Interviewer: The target is Coenzyme PQQ synthesis D from Thermoanaerobacterium, possibly a single domain of it: MRYKKNNYVFIRKENDEEYLLYNSKKNETLLMNDIGYIIFEFAIKYENLDDIIYNVCKFTGDDIDSAKYTIKNFIDELIDKEIIIKVEKYE

The starting binder is an antibody Fv, with each chain numbered sequentially: VH: EVQLVESGGGLMRPGGSLKLSCAASGFTLSRFIMSWVRQTPEKRLEWVAYINRDGSNTYYADTEKGRFTISRDNAKNTLYLQLSSLKIEDTAMYYCVRTVLPELTLKYWGQGTSVTVSS VL: DIKMTQSPSSMYASLGERVTFTCKASQDVDNVLSWFQQRPGKSPKTLIYRASSLQDGVPSRFSGSGSGQDYSLTISSLEYEDMGVYFCLQIEDEPYTFGGGTKLELK

Here is the predicted structure of the unmutated complex.
Amino acid sequence: MRYKKNNYVFIRKENDEEYLLYNSKKNETLLMNDIGYIIFEFAIKYENLDDIIYNVCKFTGDDIDSAKYTIKNFIDELIDKEIIIKVEKYE
Amino acid sequence: EVQLVESGGGLMRPGGSLKLSCAASGFTLSRFIMSWVRQTPEKRLEWVAYINRDGSNTYYADTEKGRFTISRDNAKNTLYLQLSSLKIEDTAMYYCVRTVLPELTLKYWGQGTSVTVSS
Amino acid sequence: DIKMTQSPSSMYASLGERVTFTCKASQDVDNVLSWFQQRPGKSPKTLIYRASSLQDGVPSRFSGSGSGQDYSLTISSLEYEDMGVYFCLQIEDEPYTFGGGTKLELK
Repeated sequence: MRYKKNNYVFIRKENDEEYLLYNSKKNETLLMNDIGYIIFEFAIKYENLDDIIYNVCKFTGDDIDSAKYTIKNFIDELIDKEIIIKVEKYE
Repeated sequence: EVQLVESGGGLMRPGGSLKLSCAASGFTLSRFIMSWVRQTPEKRLEWVAYINRDGSNTYYADTEKGRFTISRDNAKNTLYLQLSSLKIEDTAMYYCVRTVLPELTLKYWGQGTSVTVSS
Repeated sequence: DIKMTQSPSSMYASLGERVTFTCKASQDVDNVLSWFQQRPGKSPKTLIYRASSLQDGVPSRFSGSGSGQDYSLTISSLEYEDMGVYFCLQIEDEPYTFGGGTKLELK
């Protein structure tokens, strides 16, 4: 399942540890740290959850089994807040 | 401002041990992955080890595996490298470095602490 | 292990000259590649991250390019303060590996 950044989302880096993402269509703000931002970036880059989790953990150094539910839950929040949206395919 | 200050280097005989320290200031160490990198007298840079944020996972270069131990004390904002069974080829300047996500690079470097191993 | 091969190992160049350094990886590093400058007696300083992104505070005469296994660092017009050794680094896979360095000296 492939996702892309919602075009109505605007991103501002506040510092090395904080990123502000604003969804102008929903008028909602999400504050995330550097780990959250890399999860967001990889959620767009990779086609499936397993690859997203693998690559996030590769760079954070975290154990996959320990981190997978936290990563999945954060991706679900990005979808729920429409920060990332599903890419439609022709069938 | 981010600062990393290494200490604990010195002159050692082969087979000896040293514990290097890296005092971090201007940021909370527990939020970041940290590495040790060394520079040989020939000026080659070699990554030594890294440790994840809570210290639960560590990774070592093959040349140091089993002889060196990276650790962190997040309450003291300090990173450590225990060097054991020292060899002449471990002679180097040892740097403490902070990995920066999402840039995926070693952005902040300390000044280094010198380790010399000679007989 | 991913081997990083830099060339040339050293070079002489004149002020104002365009200078290019190369770094070849033994396998695809997916642009997870950095360039560092080390001036004599100093710690390394990050110039470029993610192959082509310029680190804050680095002069715009520096630029990075490449993909896959082949990467380059360019100084568009050499200045005196650019003398030193330049290293590439990949952190795509452990162990993280540096290139052997390129020493830049003023002609």

What does the site look like?

Designer: Nothing here is measured in a lab; every structure and every effect is a computer prediction. Heavy CDR-H3 lies against the target's Y19, I35, Y37, F59 and T60, while CDR-H2 meets its G61 and D62. Around them, both chains form salt bridges with target residues including K13, D16, E17, E41, K45 and K58. The starting design is our first reference, and any variant that improves on the reference replaces it.

Interviewer: What does light I91N do?

Designer: I91, in CDR-L3, only grazes the target's F59. The variant is predicted to bind much more weakly. Asparagine still grazes F59, but heavy Y50 loses contact with the target's G61. Isoleucine may support the neighbouring loops in a way a polar amide cannot.

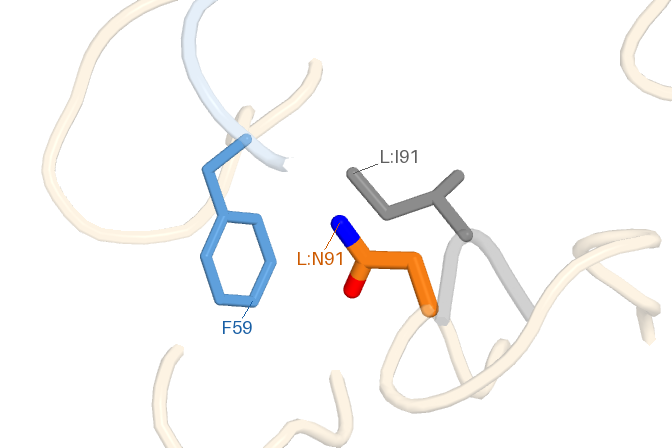
Light I91N beside the target's F59, with the old side chain gray, the new one orange and the target blue. Dashes in these pictures mark polar contacts in a single prediction; some don't hold up in repeat predictions, and the text doesn't count them.

Interviewer: And heavy L101H?

Designer: L101, in CDR-H3, rests against the target's I35, F59 and T60. Computed binding goes down sharply, and the complex has no reliable predicted arrangement. A rigid, polar imidazole probably suits this largely nonpolar patch poorly.

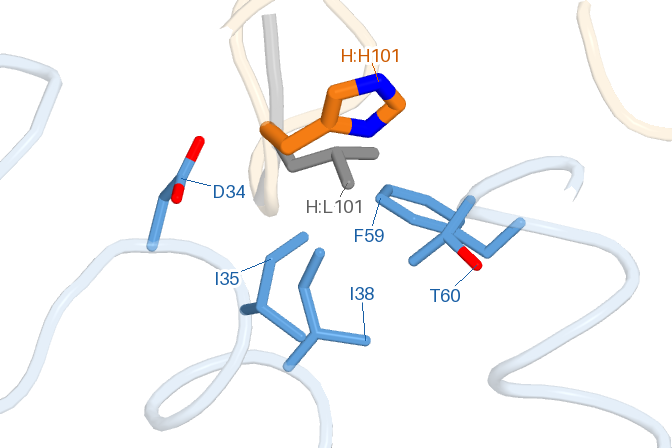
Heavy L101H with the target's D34, I35, I38, F59 and T60.

Interviewer: What about heavy R31N, in CDR-H1?

Designer: R31 lies against the target's E17 and forms a salt bridge with it. Predicted binding is essentially unchanged. Asparagine keeps the contact and hydrogen-bonds to E17, so a positive charge seems unnecessary here.

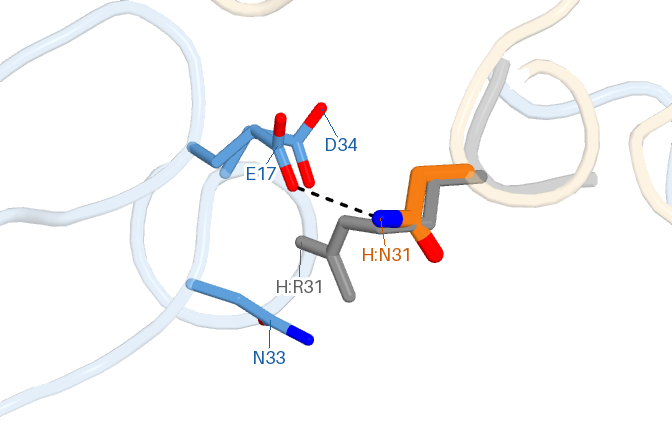
Heavy R31N with the target's E17, N33 and D34.

Interviewer: How does heavy Y108T/light R50H fare?

Designer: Heavy Y108 hydrogen-bonds to the target's D16, and light R50 pairs with its E41. The variant underperforms badly in silico, with no dependable binding geometry. Both replacements are shorter and may fall short of those acids, but their effects cannot be separated.

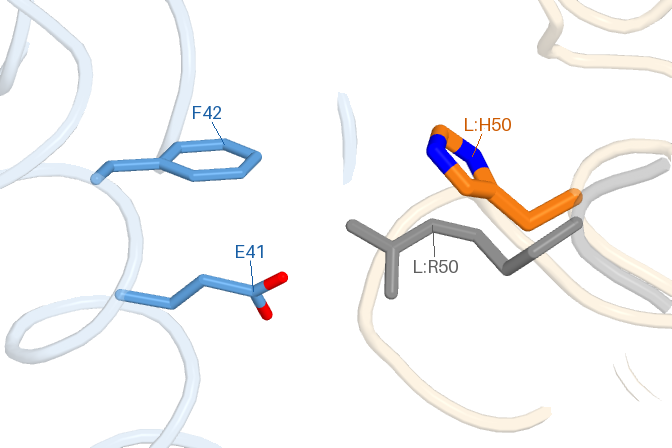
Light R50H near the target's E41 and F42, with the variant overlaid on the reference pose.

Interviewer: And heavy R31G/light E92D?

Designer: Heavy R31 pairs with the target's E17; light E92 holds its K58 through a salt bridge and a backbone hydrogen bond. The predicted effect is neutral. Glycine gives up E17 and merely brushes the target's D34. Aspartate keeps both links to K58, though light D93 loses its own bridge to that lysine. Apparently neither lost bridge is essential.

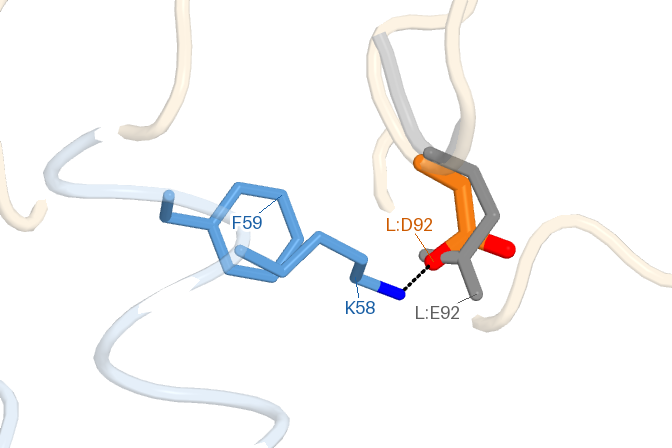
Light E92D with the target's K58 and F59.

Interviewer: What happens with heavy I33L/K107I?

Designer: I33, in CDR-H1, sits against the target's T60. K107, in CDR-H3, bridges to the target's D16 but also lies near its positive K13. The predicted effect is strongly negative, and the binder's placement becomes uncertain. Leucine's different branching may fit poorly, or losing the D16 bridge may outweigh any relief from repulsion.

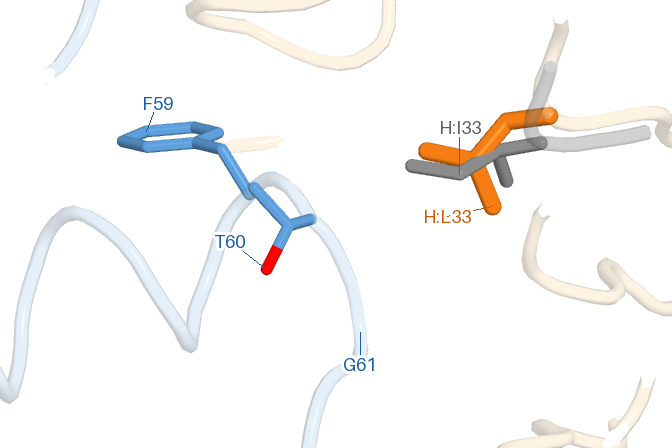
Heavy I33L near the target's F59, T60 and G61, with the variant overlaid on the reference pose.

Interviewer: What does heavy P102R do?

Designer: P102, in CDR-H3, leans on the target's Y19 and Y37. Computed binding goes up, and this becomes the reference. Arginine keeps both tyrosine contacts, despite the like charge of the target's K13 nearby. Heavy R102 and L101 gain backbone hydrogen bonds to the target's D34, and heavy Y59 now touches and hydrogen-bonds to its G61. Removing proline frees a backbone NH and may let the loop settle better.

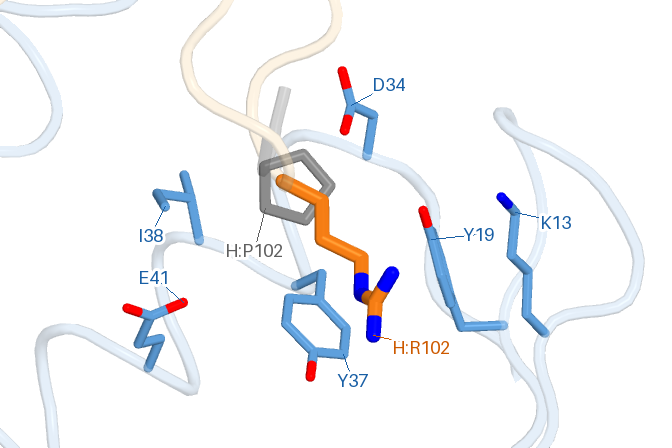
Heavy P102R with the target's K13, Y19, D34, Y37, I38 and E41.

Interviewer: With that carried forward, what about heavy R31H/F32Y?

Designer: Both original residues touch the target's E17, R31 through a salt bridge. The variant performs about the same in silico. Histidine and tyrosine each hydrogen-bond to E17, perhaps compensating for the bridge. Heavy L101 loses its packing against the target's D34, and light D93 its bridge to K58, at no evident net cost.

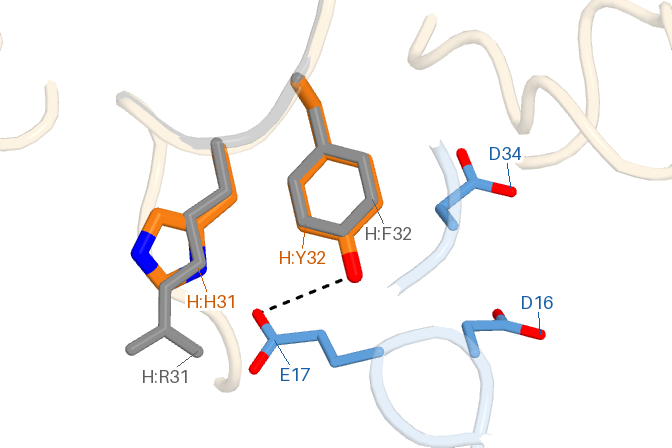
Heavy R31H/F32Y with the target's D16, E17 and D34.

Interviewer: And heavy I33V/V100N?

Designer: I33 contacts the target's T60, while V100, in CDR-H3, only skims its D16 and D34. This variant is predicted to bind more tightly and becomes the reference. Valine retains T60, and asparagine hydrogen-bonds to D16. Meanwhile heavy N52 loses its hydrogen bond to the target's G61, and heavy Y108 its packing against D16. An amide plausibly suits that acidic spot better than a nonpolar group, but either mutation could account for the gain.

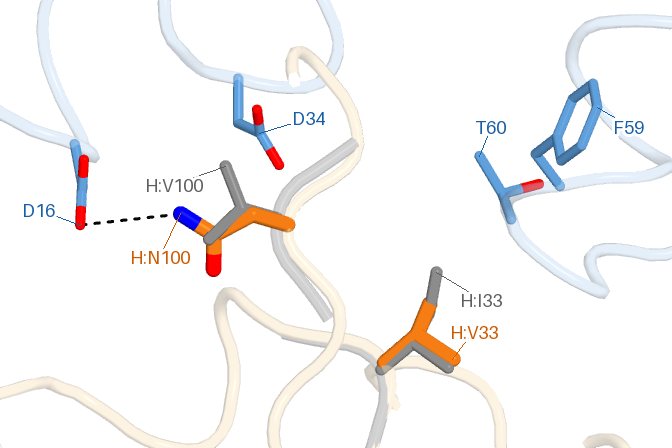
Heavy I33V/V100N with the target's D16, D34, F59 and T60.

Interviewer: What about heavy T58S, in CDR-H2?

Designer: T58 makes no lasting contact with the target. Computed binding holds level. Serine makes none either, so the missing methyl probably matters little, although light I91 now sits more snugly against the target's F59.

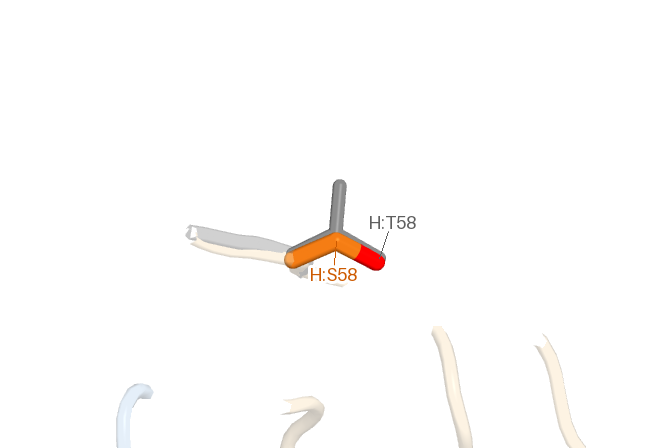
Heavy T58S, with no target residue close enough to draw.

Interviewer: And heavy R53A, in the same loop?

Designer: R53 lies along the target's I35 and forms a salt bridge with its D62. There is no appreciable predicted effect. Alanine loses both interactions, while heavy L101 gains contact with the target's I38 and T60, and heavy L104 leaves I38. Such repacking may compensate, or the bridge may contribute little.

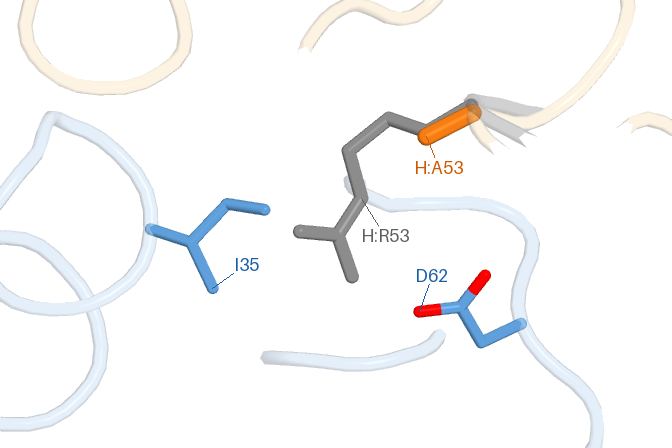
Heavy R53A with the target's I35 and D62.

Interviewer: How does heavy L104D/light I91N do?

Designer: Heavy L104, in CDR-H3, nestles against the target's I38 and F59, and light I91 grazes F59. Computed binding goes down steeply, leaving no trustworthy model of the complex. Burying a carboxylate against nonpolar residues is probably costly. However, I91N alone was very damaging in the starting design, so L104D's share is unknown.

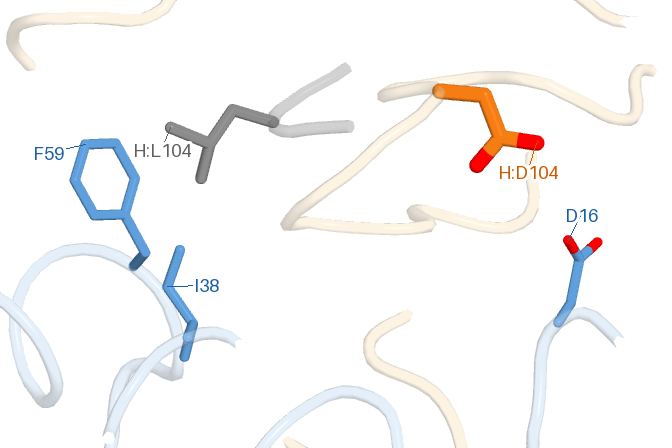
Heavy L104D near the target's D16, I38 and F59, with the variant overlaid on the reference pose.

Interviewer: What about heavy R102Y/light R50Y?

Designer: Heavy R102 lies against the target's Y19 and Y37, near its K13; light R50 pairs with its E41. The variant is predicted to bind about as tightly as the reference. Heavy Y102 contacts all three of arginine's neighbours without the repulsion, while light Y50 gives up E41 and just reaches the target's K45. Heavy L101's hydrogen bond to D34 and a bridge from light D56 to K13 also disappear. Gains and losses may cancel, but arginine does not look uniquely suited to either position.

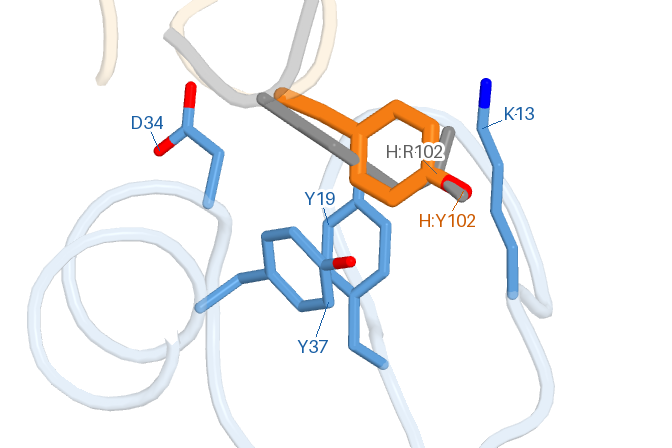
Heavy R102Y with the target's K13, Y19, D34 and Y37.

Interviewer: And light N31G, in CDR-L1?

Designer: N31 has no consistent contact with the target. Predicted binding stays about where it was. Glycine also makes no contact, and the loop seems to tolerate the added flexibility.

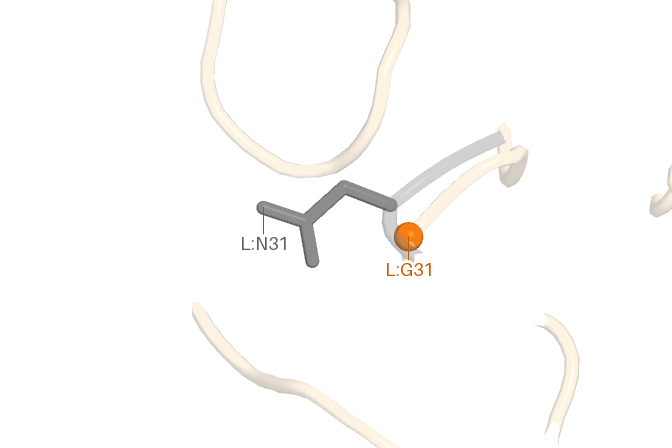
Light N31G, with no target residue close enough to draw.

Interviewer: What does light D93E do?

Designer: In this reference, D93 of CDR-L3 only brushes the target's K58. The mutation makes little difference in silico. The longer glutamate finds no stable partner, probably giving up little because light E92 already engages K58.

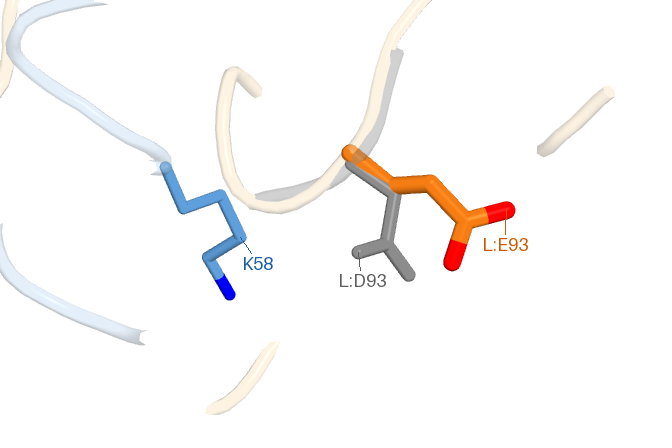
Light D93E with the target's K58.

Interviewer: And heavy L104F/light D93R?

Designer: Heavy L104 contacts the target's I38 and F59, and light D93 is on the fringe of its K58. The variant is predicted to bind far more weakly. Phenylalanine keeps both contacts and reaches the target's F42, but heavy L101 loses F59 and its backbone hydrogen bond to D34, while gaining I38. Arginine makes no lasting contact. The larger ring may crowd L101, or the reversed charge may be unfavorable near K58; this pair cannot tell us which.

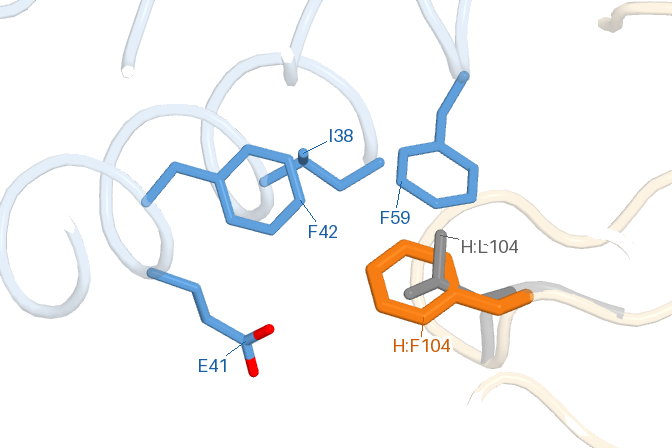
Heavy L104F with the target's I38, E41, F42 and F59.

Interviewer: Which design comes out best overall?

Designer: Heavy I33V/V100N/P102R, with the light chain unchanged. It outperforms the start in silico and has a confidently predicted interface. Its sequence is: VH: EVQLVESGGGLMRPGGSLKLSCAASGFTLSRFVMSWVRQTPEKRLEWVAYINRDGSNTYYADTEKGRFTISRDNAKNTLYLQLSSLKIEDTAMYYCVRTNLRELTLKYWGQGTSVTVSS VL: DIKMTQSPSSMYASLGERVTFTCKASQDVDNVLSWFQQRPGKSPKTLIYRASSLQDGVPSRFSGSGSGQDYSLTISSLEYEDMGVYFCLQIEDEPYTFGGGTKLELK

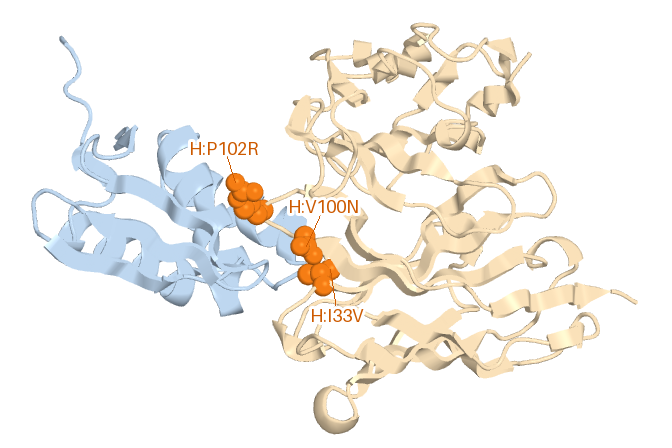
The final complex, with the target pale blue, the binder pale orange and the side chains that differ from the start as orange spheres.

Interviewer: So what does this target want from a binder?

Designer: The predictions favor a nonpolar centre, with leucines at heavy 101 and 104 covering the target's I35, I38 and F59, and isoleucine at light 91 beside them. They favor replacing proline at heavy 102 with a large residue that lies against Y19 and Y37: arginine, or possibly tyrosine. Valine at heavy 33, against T60, is favored together with asparagine at heavy 100, which hydrogen-bonds to D16.

Avoid histidine at heavy 101 and asparagine at light 91. Evidence against charge or extra bulk at heavy 104 comes only from paired mutations, as does the case for keeping heavy K107 and Y108 by D16. The salt bridges from heavy 31 and 53 look dispensable, and heavy 58 and light 31 tolerate smaller residues. Here, predicted binding seems to depend more on how CDR-H3 fits than on those outer charge pairs.